Q: What surface does this 74-residue minibinder cover on its target, an ASCH domain-containing protein?

Target: MINILLSVRRPFSGKILSGEKKWELRKNAPRLNKGDSVTLWLYESGKDGKRAIIGKCRLVVTASLYLYPPKGISELAIKNACVTEEHLRNYLPCYVWGVQDPVRISTVPLSDIGLTRPPQSWQYISPAQAAILERRIA

Starting binder: MKKYDIYLELTDSDGNEYIFEAEIEDKGKDKPRKVKYSLYNKKTGKKLSKKEQKKIVKKYKAFFESIFDPVVDQ

Predicted structure:
Amino acid sequence: MINILLSVRRPFSGKILSGEKKWELRKNAPRLNKGDSVTLWLYESGKDGKRAIIGKCRLVVTASLYLYPPKGISELAIKNACVTEEHLRNYLPCYVWGVQDPVRISTVPLSDIGLTRPPQSWQYISPAQAAILERRIA
Amino acid sequence: MKKYDIYLELTDSDGNEYIFEAEIEDKGKDKPRKVKYSLYNKKTGKKLSKKEQKKIVKKYKAFFESIFDPVVDQ
């Protein structure tokens, strides 16, 4: 089982948790191993964000988006990542993180899992850290 | 609303790598969408069986629905 802490700002954090944003875009992708499930824990970053962990989802697929993708791919990325064409163009090349099964939780401060700062983009977290977060759902 | 040619190199949560190709034809609001897709094993280049392709699409339903329905809006 792989657990990842992911920093996401408003409105994208809420769009993931509502299911509207099905593609998260990042400059790299985690290493995926046979038999592993991948949980993404969402930290809502930014001045206007909760600055706490607010939910989770599953990472089920990654895909590469190359520079100058065909129009069909570009339109899918704009729709599913909830970004503008300009944002996408300036961010390519990148990876799609295909997410599903969003669950909102009561906010959890980073200190509850022994962290003082969020990741710049994302980081792995330990099974013990994930277990603390899982108890907030139960 | 139209025809989409899709090509993606995918890695699933188990670390399996695929080539995904699709043609999606949006025939309008009241008509069924026409979808033709193929999944290939990326390392071998071999097309997956129809049974295995259906299993993968079902397992990652939300992801593939995000592709098969790119212009569904009101």
């Amino acid at each position: 089982m792989i657990n990842i802490l992911l920093s996401v700002r408003r409105p994208f954090s809420g769009k993931i948790l509502s299911g509207e944003k099905k593609w998260e875009l990042r400059k790299n992708a985690p290493r995926l191993n046979k038999g592993d499930s991948v949980t993404l824990w969402l930290y809502e970053s930014g001045k206007d964000g909760k600055r706490a962990i607010i939910g989770k989802c599953r990472l089920v697929v990654t895909a590469s988006l190359y520079l100058y993708p065909p129009k069909g791919i570009s339109e899918l990325a704009i729709k599913n990542a909830c970004v503008t064409e300009e944002h996408l163009r300036n961010y390519l090349p990148c990876y799609v993180w295909g997410v599903q099964d969003p669950v909102r939780i009561s906010t959890v401060p980073l200190s509850d899992i022994g962290l003082t700062r969020p990741p710049q983009s994302w980081q792995y977290i330990s099974p013990a850290q994930a277990a603390i977060l899982e108890r907030r759902i139960a | 609303m139209k025809k989409y040619d899709i090509y993606l190199e995918l890695t699933d949560s188990d670390g399996n790598e695929y080539i995904f190709e699709a043609e999606i034809e949006d025939k309008g609001k009241d008509k069924p969408r026409k979808v033709k897709y193929s999944l290939y094993n990326k390392k071998t280049g071999k097309k997956l069986s129809k049974k295995e392709q259906k299993k993968i699409v079902k397992k990652y339903k939300a992801f593939f629905e995000s592709i098969f329905d790119p212009v569904v809006d009101q």

A: The binder's first strand pairs with the target strand around Val60 to Thr62 and also meets the target's helical Gly72, Ile73 and Leu76. Its second helix lies against target Lys22, Trp23 and Val61. All structures and binding outcomes here are computed predictions, not measurements.

Q: Is predicted binding enhanced by the first trial, Y7P, D12F and D69K?

A: Yes, enhanced, and this becomes the best design so far. Binder Tyr7 and Asp12 only grazed the target, whereas Pro7 rests on target Pro70 and Ile73, and Phe12 on target Val61. Covering those nonpolar residues probably helps, though the swaps share the credit. Binder positions 69 and 70 lose their hydrogen bonds to target Lys79, Asp14 loses its bond to target Gly35, and Tyr60 leaves target Val61.

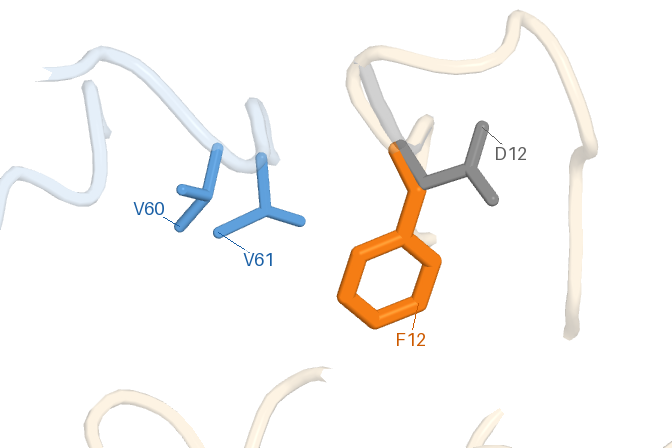
D12F beside target Val60 and Val61, with the old side chain gray, the new one orange and target residues blue. These views use one predicted model apiece and draw its polar contacts as dashes; only those that persist from model to model count as bonds in the text.

Q: Describe the predicted consequence of D14Y with F63L.

A: Decline. It is a large one, with no reliable placement of the binder. Binder Asp14 made a backbone hydrogen bond with target Lys34, and Phe63 lay against target Trp23 and Val61. Leucine may fill that space less well than a ring.

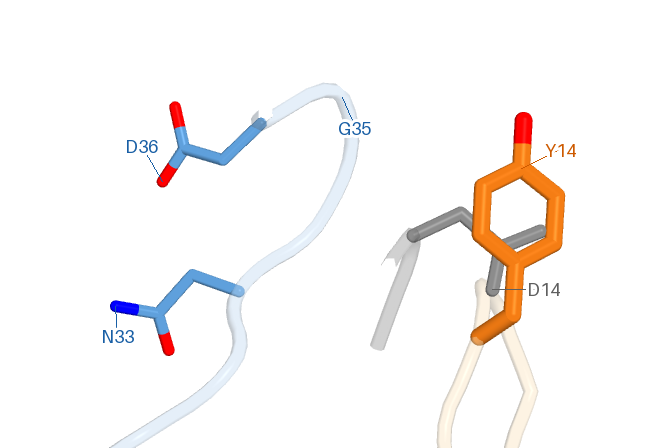
D14Y, overlaid on the earlier design's pose, near target Asn33, Gly35 and Asp36.

Q: What's the effect of S13V and S66T on modelled binding?

A: Positive, and both swaps carry forward. Binder Val13 keeps serine's packing and backbone bond with target Val60 and also reaches target Ser37 and Val38. Binder Thr66 keeps the contact with target Lys22 and the hydrogen bonds to target Trp23 and Asn80, and now packs against Trp23 too. Each seems to add nonpolar surface without sacrificing a bond, although binder Ala62 slips off target Gln100.

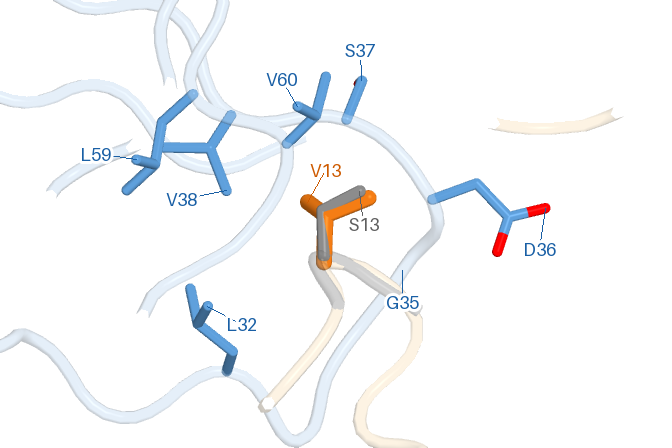
S13V among target Ser37, Val38 and Val60.

Q: Do V13K, F63E and V71E enhance predicted binding?

A: No, it is greatly diminished, and the binder's position becomes uncertain. Binder Val13 sat against target Val38 and Val60, Phe63 against target Trp23 and Val61, and Val71 against target Lys79. All become charged, and burying charge against nonpolar groups is usually costly.

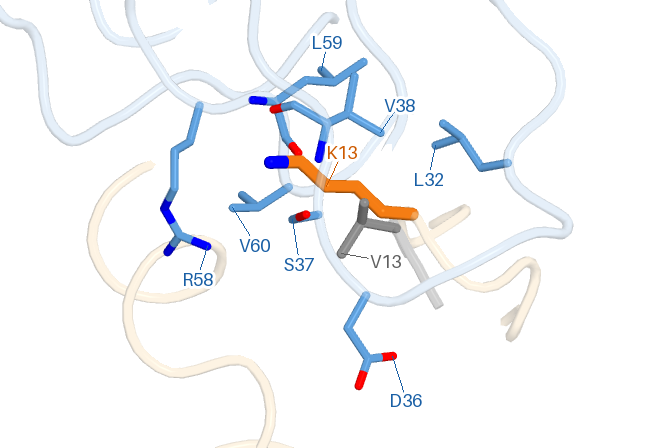
V13K, overlaid on the earlier design's pose, near target Ser37, Val38 and Val60.

Q: What is predicted for E9K, F12H and F63D?

A: Decline, and a steep one, with no dependable complex. Lysine cannot accept a hydrogen bond from target Tyr66 as binder Glu9 can, and both phenylalanines covering target Val61 turn polar. Any of these could be responsible.

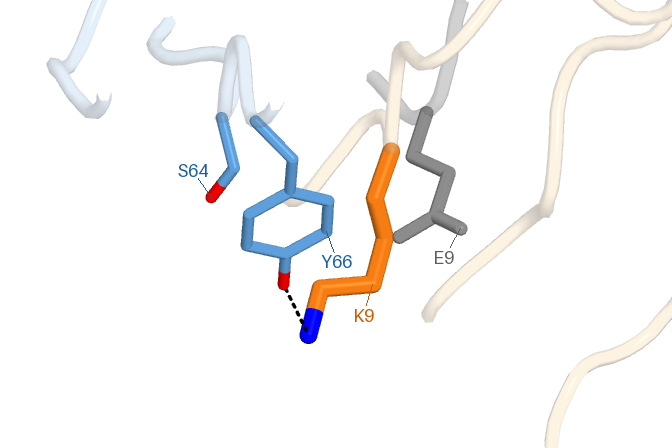
E9K beside target Ser64 and Tyr66.

Q: What's the expected effect of F12D, T66S and Q74N?

A: Strongly negative. Binder positions 12 and 10 both stop packing against target Val61, while Ser66 keeps its hydrogen bonds but loses the packing against target Trp23. Position 74 has no lasting contact either way. Earlier contacts of binder Asp14, Tyr60 and Ala62 return without compensating, which suggests that the lost packing matters more.

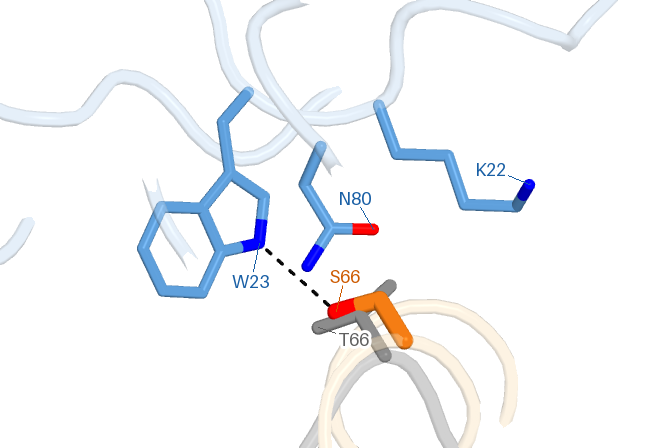
T66S beside target Lys22, Trp23 and Asn80.

Q: Is modelled binding enhanced by Y4H, T11W and D14N?

A: No, sharply diminished. Binder Tyr4 lay along target Lys71, Gly72 and Glu75, hydrogen-bonding to the glutamate, and His4 holds none of this. Binder Trp11 keeps the backbone bond with target Thr62 but packs there in place of target Leu32, while position 14 remains marginal. Binder Ile6, Pro7 and Val13 also shed contacts, so the whole strand may sit less snugly.

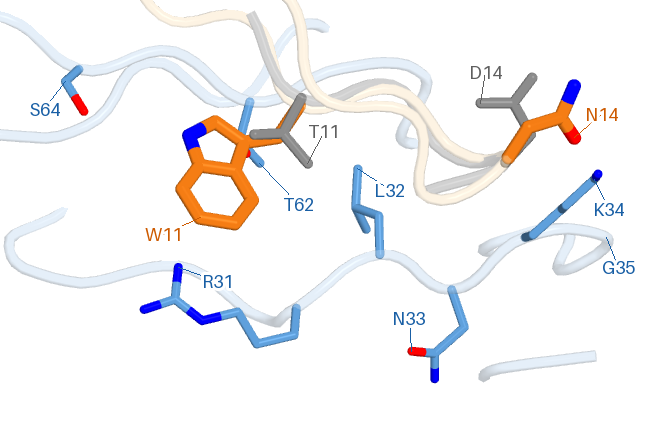
T11W and D14N near target Leu32, Lys34, Gly35 and Thr62.

Q: Give me a verdict on the prediction on T11S, T66V and V71Q.

A: Decline, by a wide margin. Binder Ser11 keeps its backbone bond but leaves target Leu32, and Gln71 lets go of target Lys79. Binder Val66 resembles threonine in shape but lacks the hydroxyl, and it loses the packing and hydrogen bond with target Trp23 as well as the bond to target Asn80. The blame cannot be divided among them.

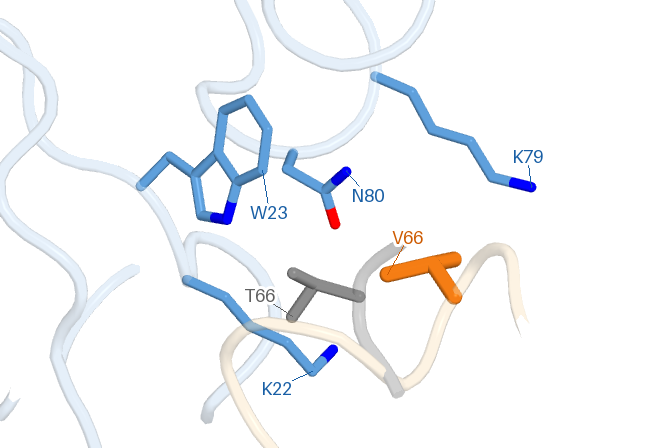
T66V among target Lys22, Trp23, Lys79 and Asn80.

Q: What effect do D14A, G15Y and Q74M have on computed binding?

A: Very negative, with no trustworthy arrangement of the chains. Binder Asp14 and Gly15 only brushed the target loop from Leu32 to Gly35, and Gln74 had no stable partner, so the contacts don't explain it. Glycine may allow a turn that tyrosine strains.

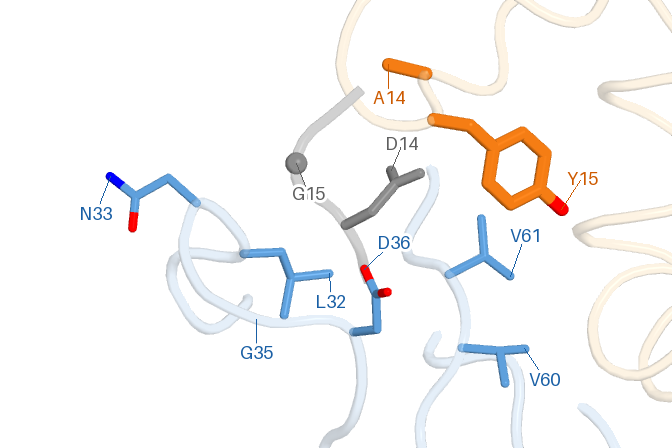
G15Y and D14A, overlaid on the earlier design's pose, near target Leu32, Asn33 and Gly35.

Q: Is binding predicted to be enhanced by Y4K, G15T and T66V?

A: No, heavily diminished, and the binding mode is unresolved. The swaps remove the binder's ring beside target Gly72, its flexible Gly15 and its hydroxyl beside target Trp23. Each is a plausible cause.

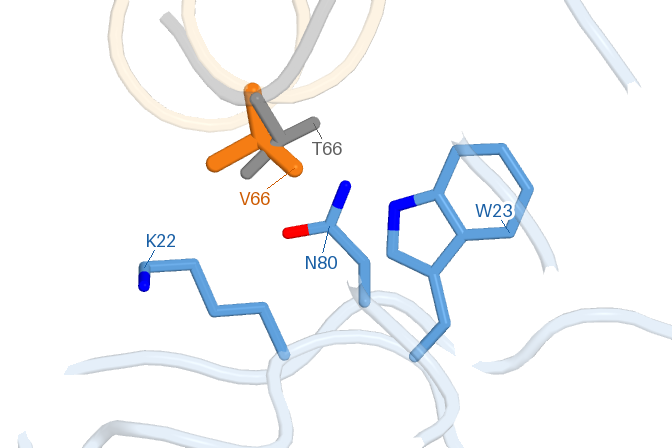
T66V beside target Lys22, Trp23 and Asn80.

Q: Sum up the modelled consequence of V13L, D14T and T66F.

A: A severe decline, with no credible docking. Binder Asp14 hardly met the target, but Val13 fitted against target Ser37, Val38 and Val60, and Thr66 against target Lys22 and Trp23. Larger side chains may crowd those sites, and phenylalanine cannot replace threonine's side-chain hydrogen bond.

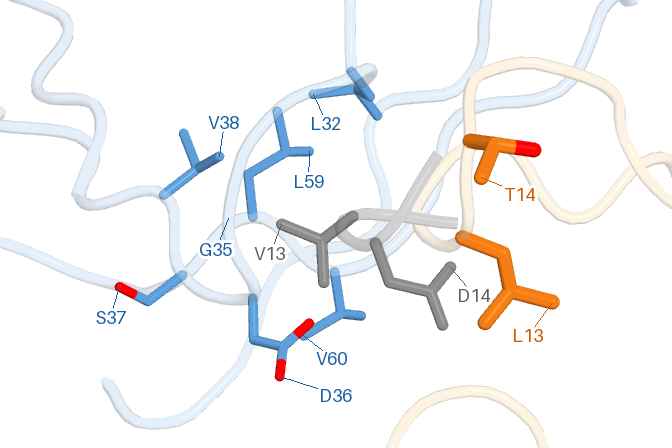
V13L and D14T, overlaid on the earlier design's pose, near target Gly35, Ser37, Val38 and Val60.

Q: What's the predicted effect of Y4F, L10F and F63V?

A: Negative, and greatly so, leaving the binder's placement in doubt. Binder Phe4 lacks tyrosine's hydroxyl for bonding to target Glu75, Phe10 adds bulk where leucine met target Val61, and Val63 may be too short to span target Trp23 and Val61. Being nonpolar is apparently not enough.

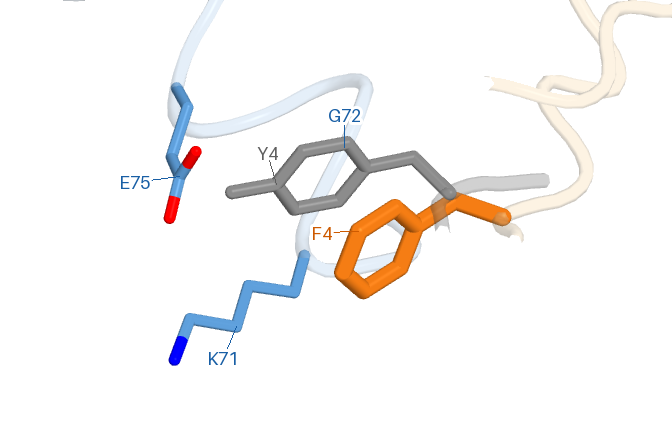
Y4F, overlaid on the earlier design's pose, near target Lys71, Gly72 and Glu75.

Q: Is computed binding enhanced by P70F, V71P and D73N?

A: Yes, enhanced, making this the best design so far. Binder Pro70 had no persistent contact, but Phe70 lies on target Gly72, Glu75 and Leu76. Binder Pro71 takes over valine's contact with target Lys79, and position 73 stays free. The ring is the likeliest contributor, since glycine leaves room on a helix surface, but it is not tested alone.

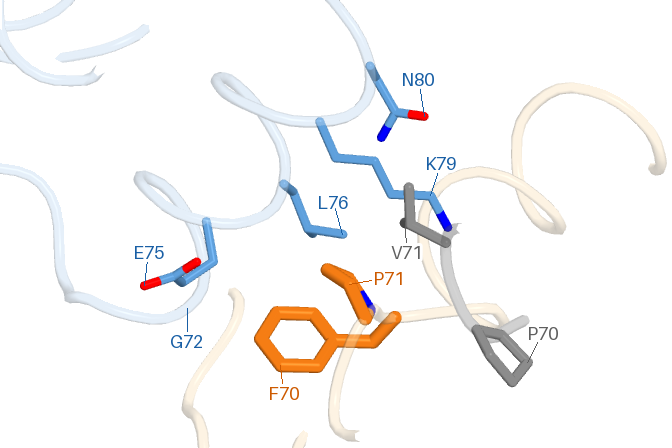
P70F and V71P beside target Gly72, Glu75, Leu76 and Lys79.

Q: Describe the expected consequence of I6V and K54D.

A: Decline. Binder Val6 touches target Gly72, Ile73 and Leu76 just as isoleucine did, and position 54 has no lasting contact before or after. The contacts leave this unexplained, though valine may fill the site less fully.

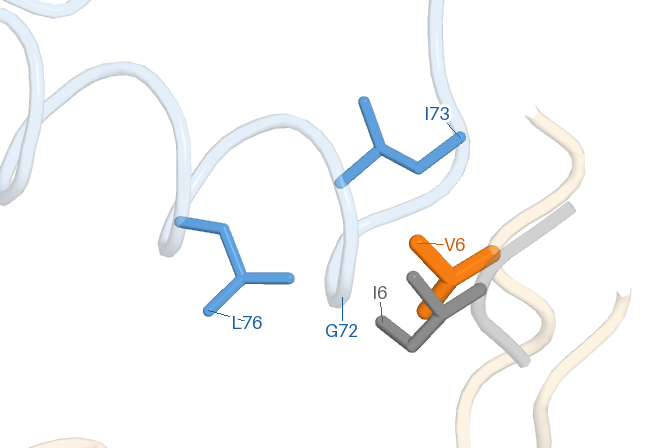
I6V against target Gly72, Ile73 and Leu76.

Q: What's the modelled effect of E9D, F12D and F70N?

A: Negative. Binder Asp9 keeps the bond to target Tyr66 and adds a backbone bond with target Ser64, but Asp12 and Asn70 merely skim the target where rings covered its Val61 and Leu76. That loss probably outweighs new contacts from binder Leu10, Tyr60 and Phe63.

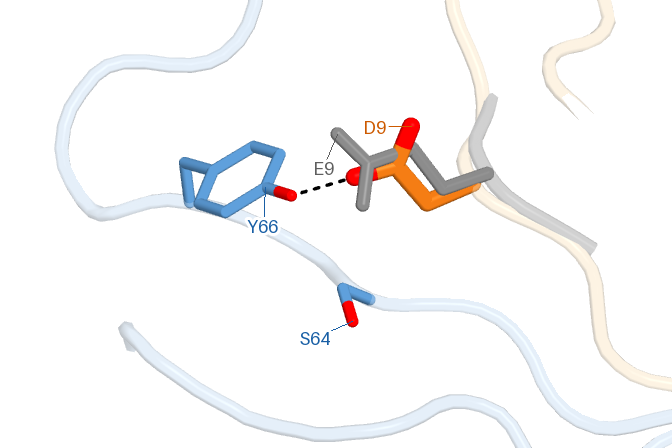
E9D beside target Ser64 and Tyr66.

Q: Do G15D and Y60V enhance predicted binding?

A: No, it is much diminished, with no convincing complex. Binder Gly15 only grazed target Leu32 to Lys34, and binder Tyr60 only grazed target Val60, so direct contacts explain little. The swaps may disturb the binder's own fold.

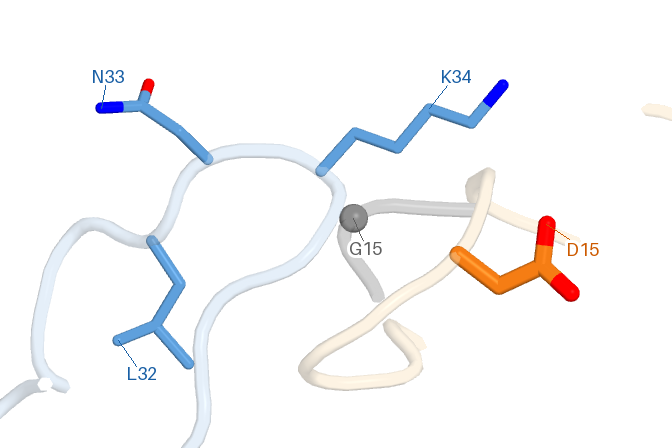
G15D near target Leu32, Asn33 and Lys34.

Q: Which word describes the predicted consequence of M1G, E25I and A62K?

A: Decline. Binder Lys62 packs against target Gln100, which alanine scarcely reached, and forms a salt bridge with target Asp101. Binder Glu9 and Ile24 gain contacts too, while positions 1 and 25 stay off the interface. However, binder Ile6 leaves target Gly72 and Leu76, and Pro7 leaves target Pro70. The gains may not repay that lost packing.

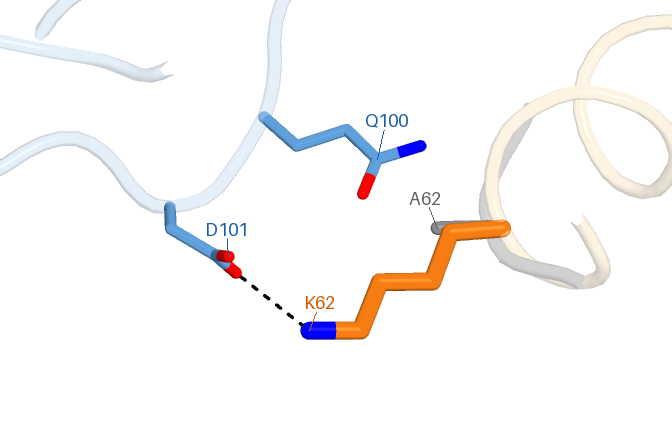
A62K beside target Gln100 and Asp101.

Q: Which design is best overall?

A: The one carrying Y7P, D12F, S13V, S66T, D69K, P70F, V71P and D73N. It is predicted to bind far better than the start, with a confidently modelled interface.

Its sequence: MKKYDIPLELTFVDGNEYIFEAEIEDKGKDKPRKVKYSLYNKKTGKKLSKKEQKKIVKKYKAFFETIFKFPVNQ

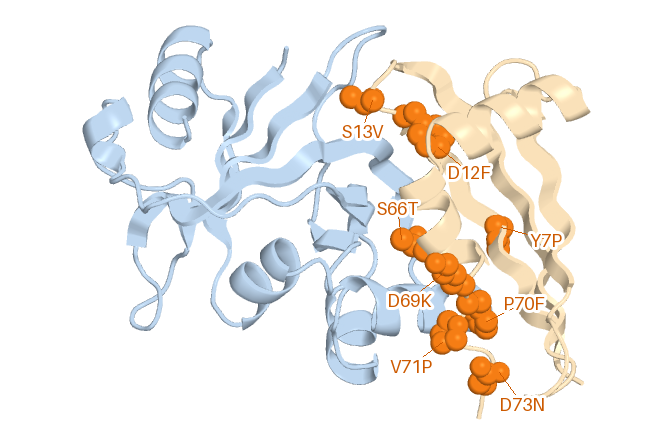
The final complex, with the target pale blue, the binder pale orange and side chains that differ from the start as orange spheres.

Q: What does this target want from a binder?

A: The predictions favor backbone pairing with target Val60 and Thr62, surrounded by closely fitted nonpolar side chains. Binder Leu10, Phe12 and Phe63 cover target Val61, Thr11 meets target Leu32, and the compact Val13 fits beside target Val38. Binder Tyr4, Ile6, Pro7, Leu8 and Phe70 cover the target helix around Gly72 and Ile73, with Pro71 on target Lys79. Among polar residues, binder Glu9 bonds to target Tyr66, and Thr66 offers target Trp23 both a hydroxyl and a methyl group.

They disfavor charge at binder positions 12, 13 and 63, a smaller side chain at 63, and replacing Tyr4, Gly15 or Thr66. Because the swaps always come in groups, each preference for a single position remains an inference.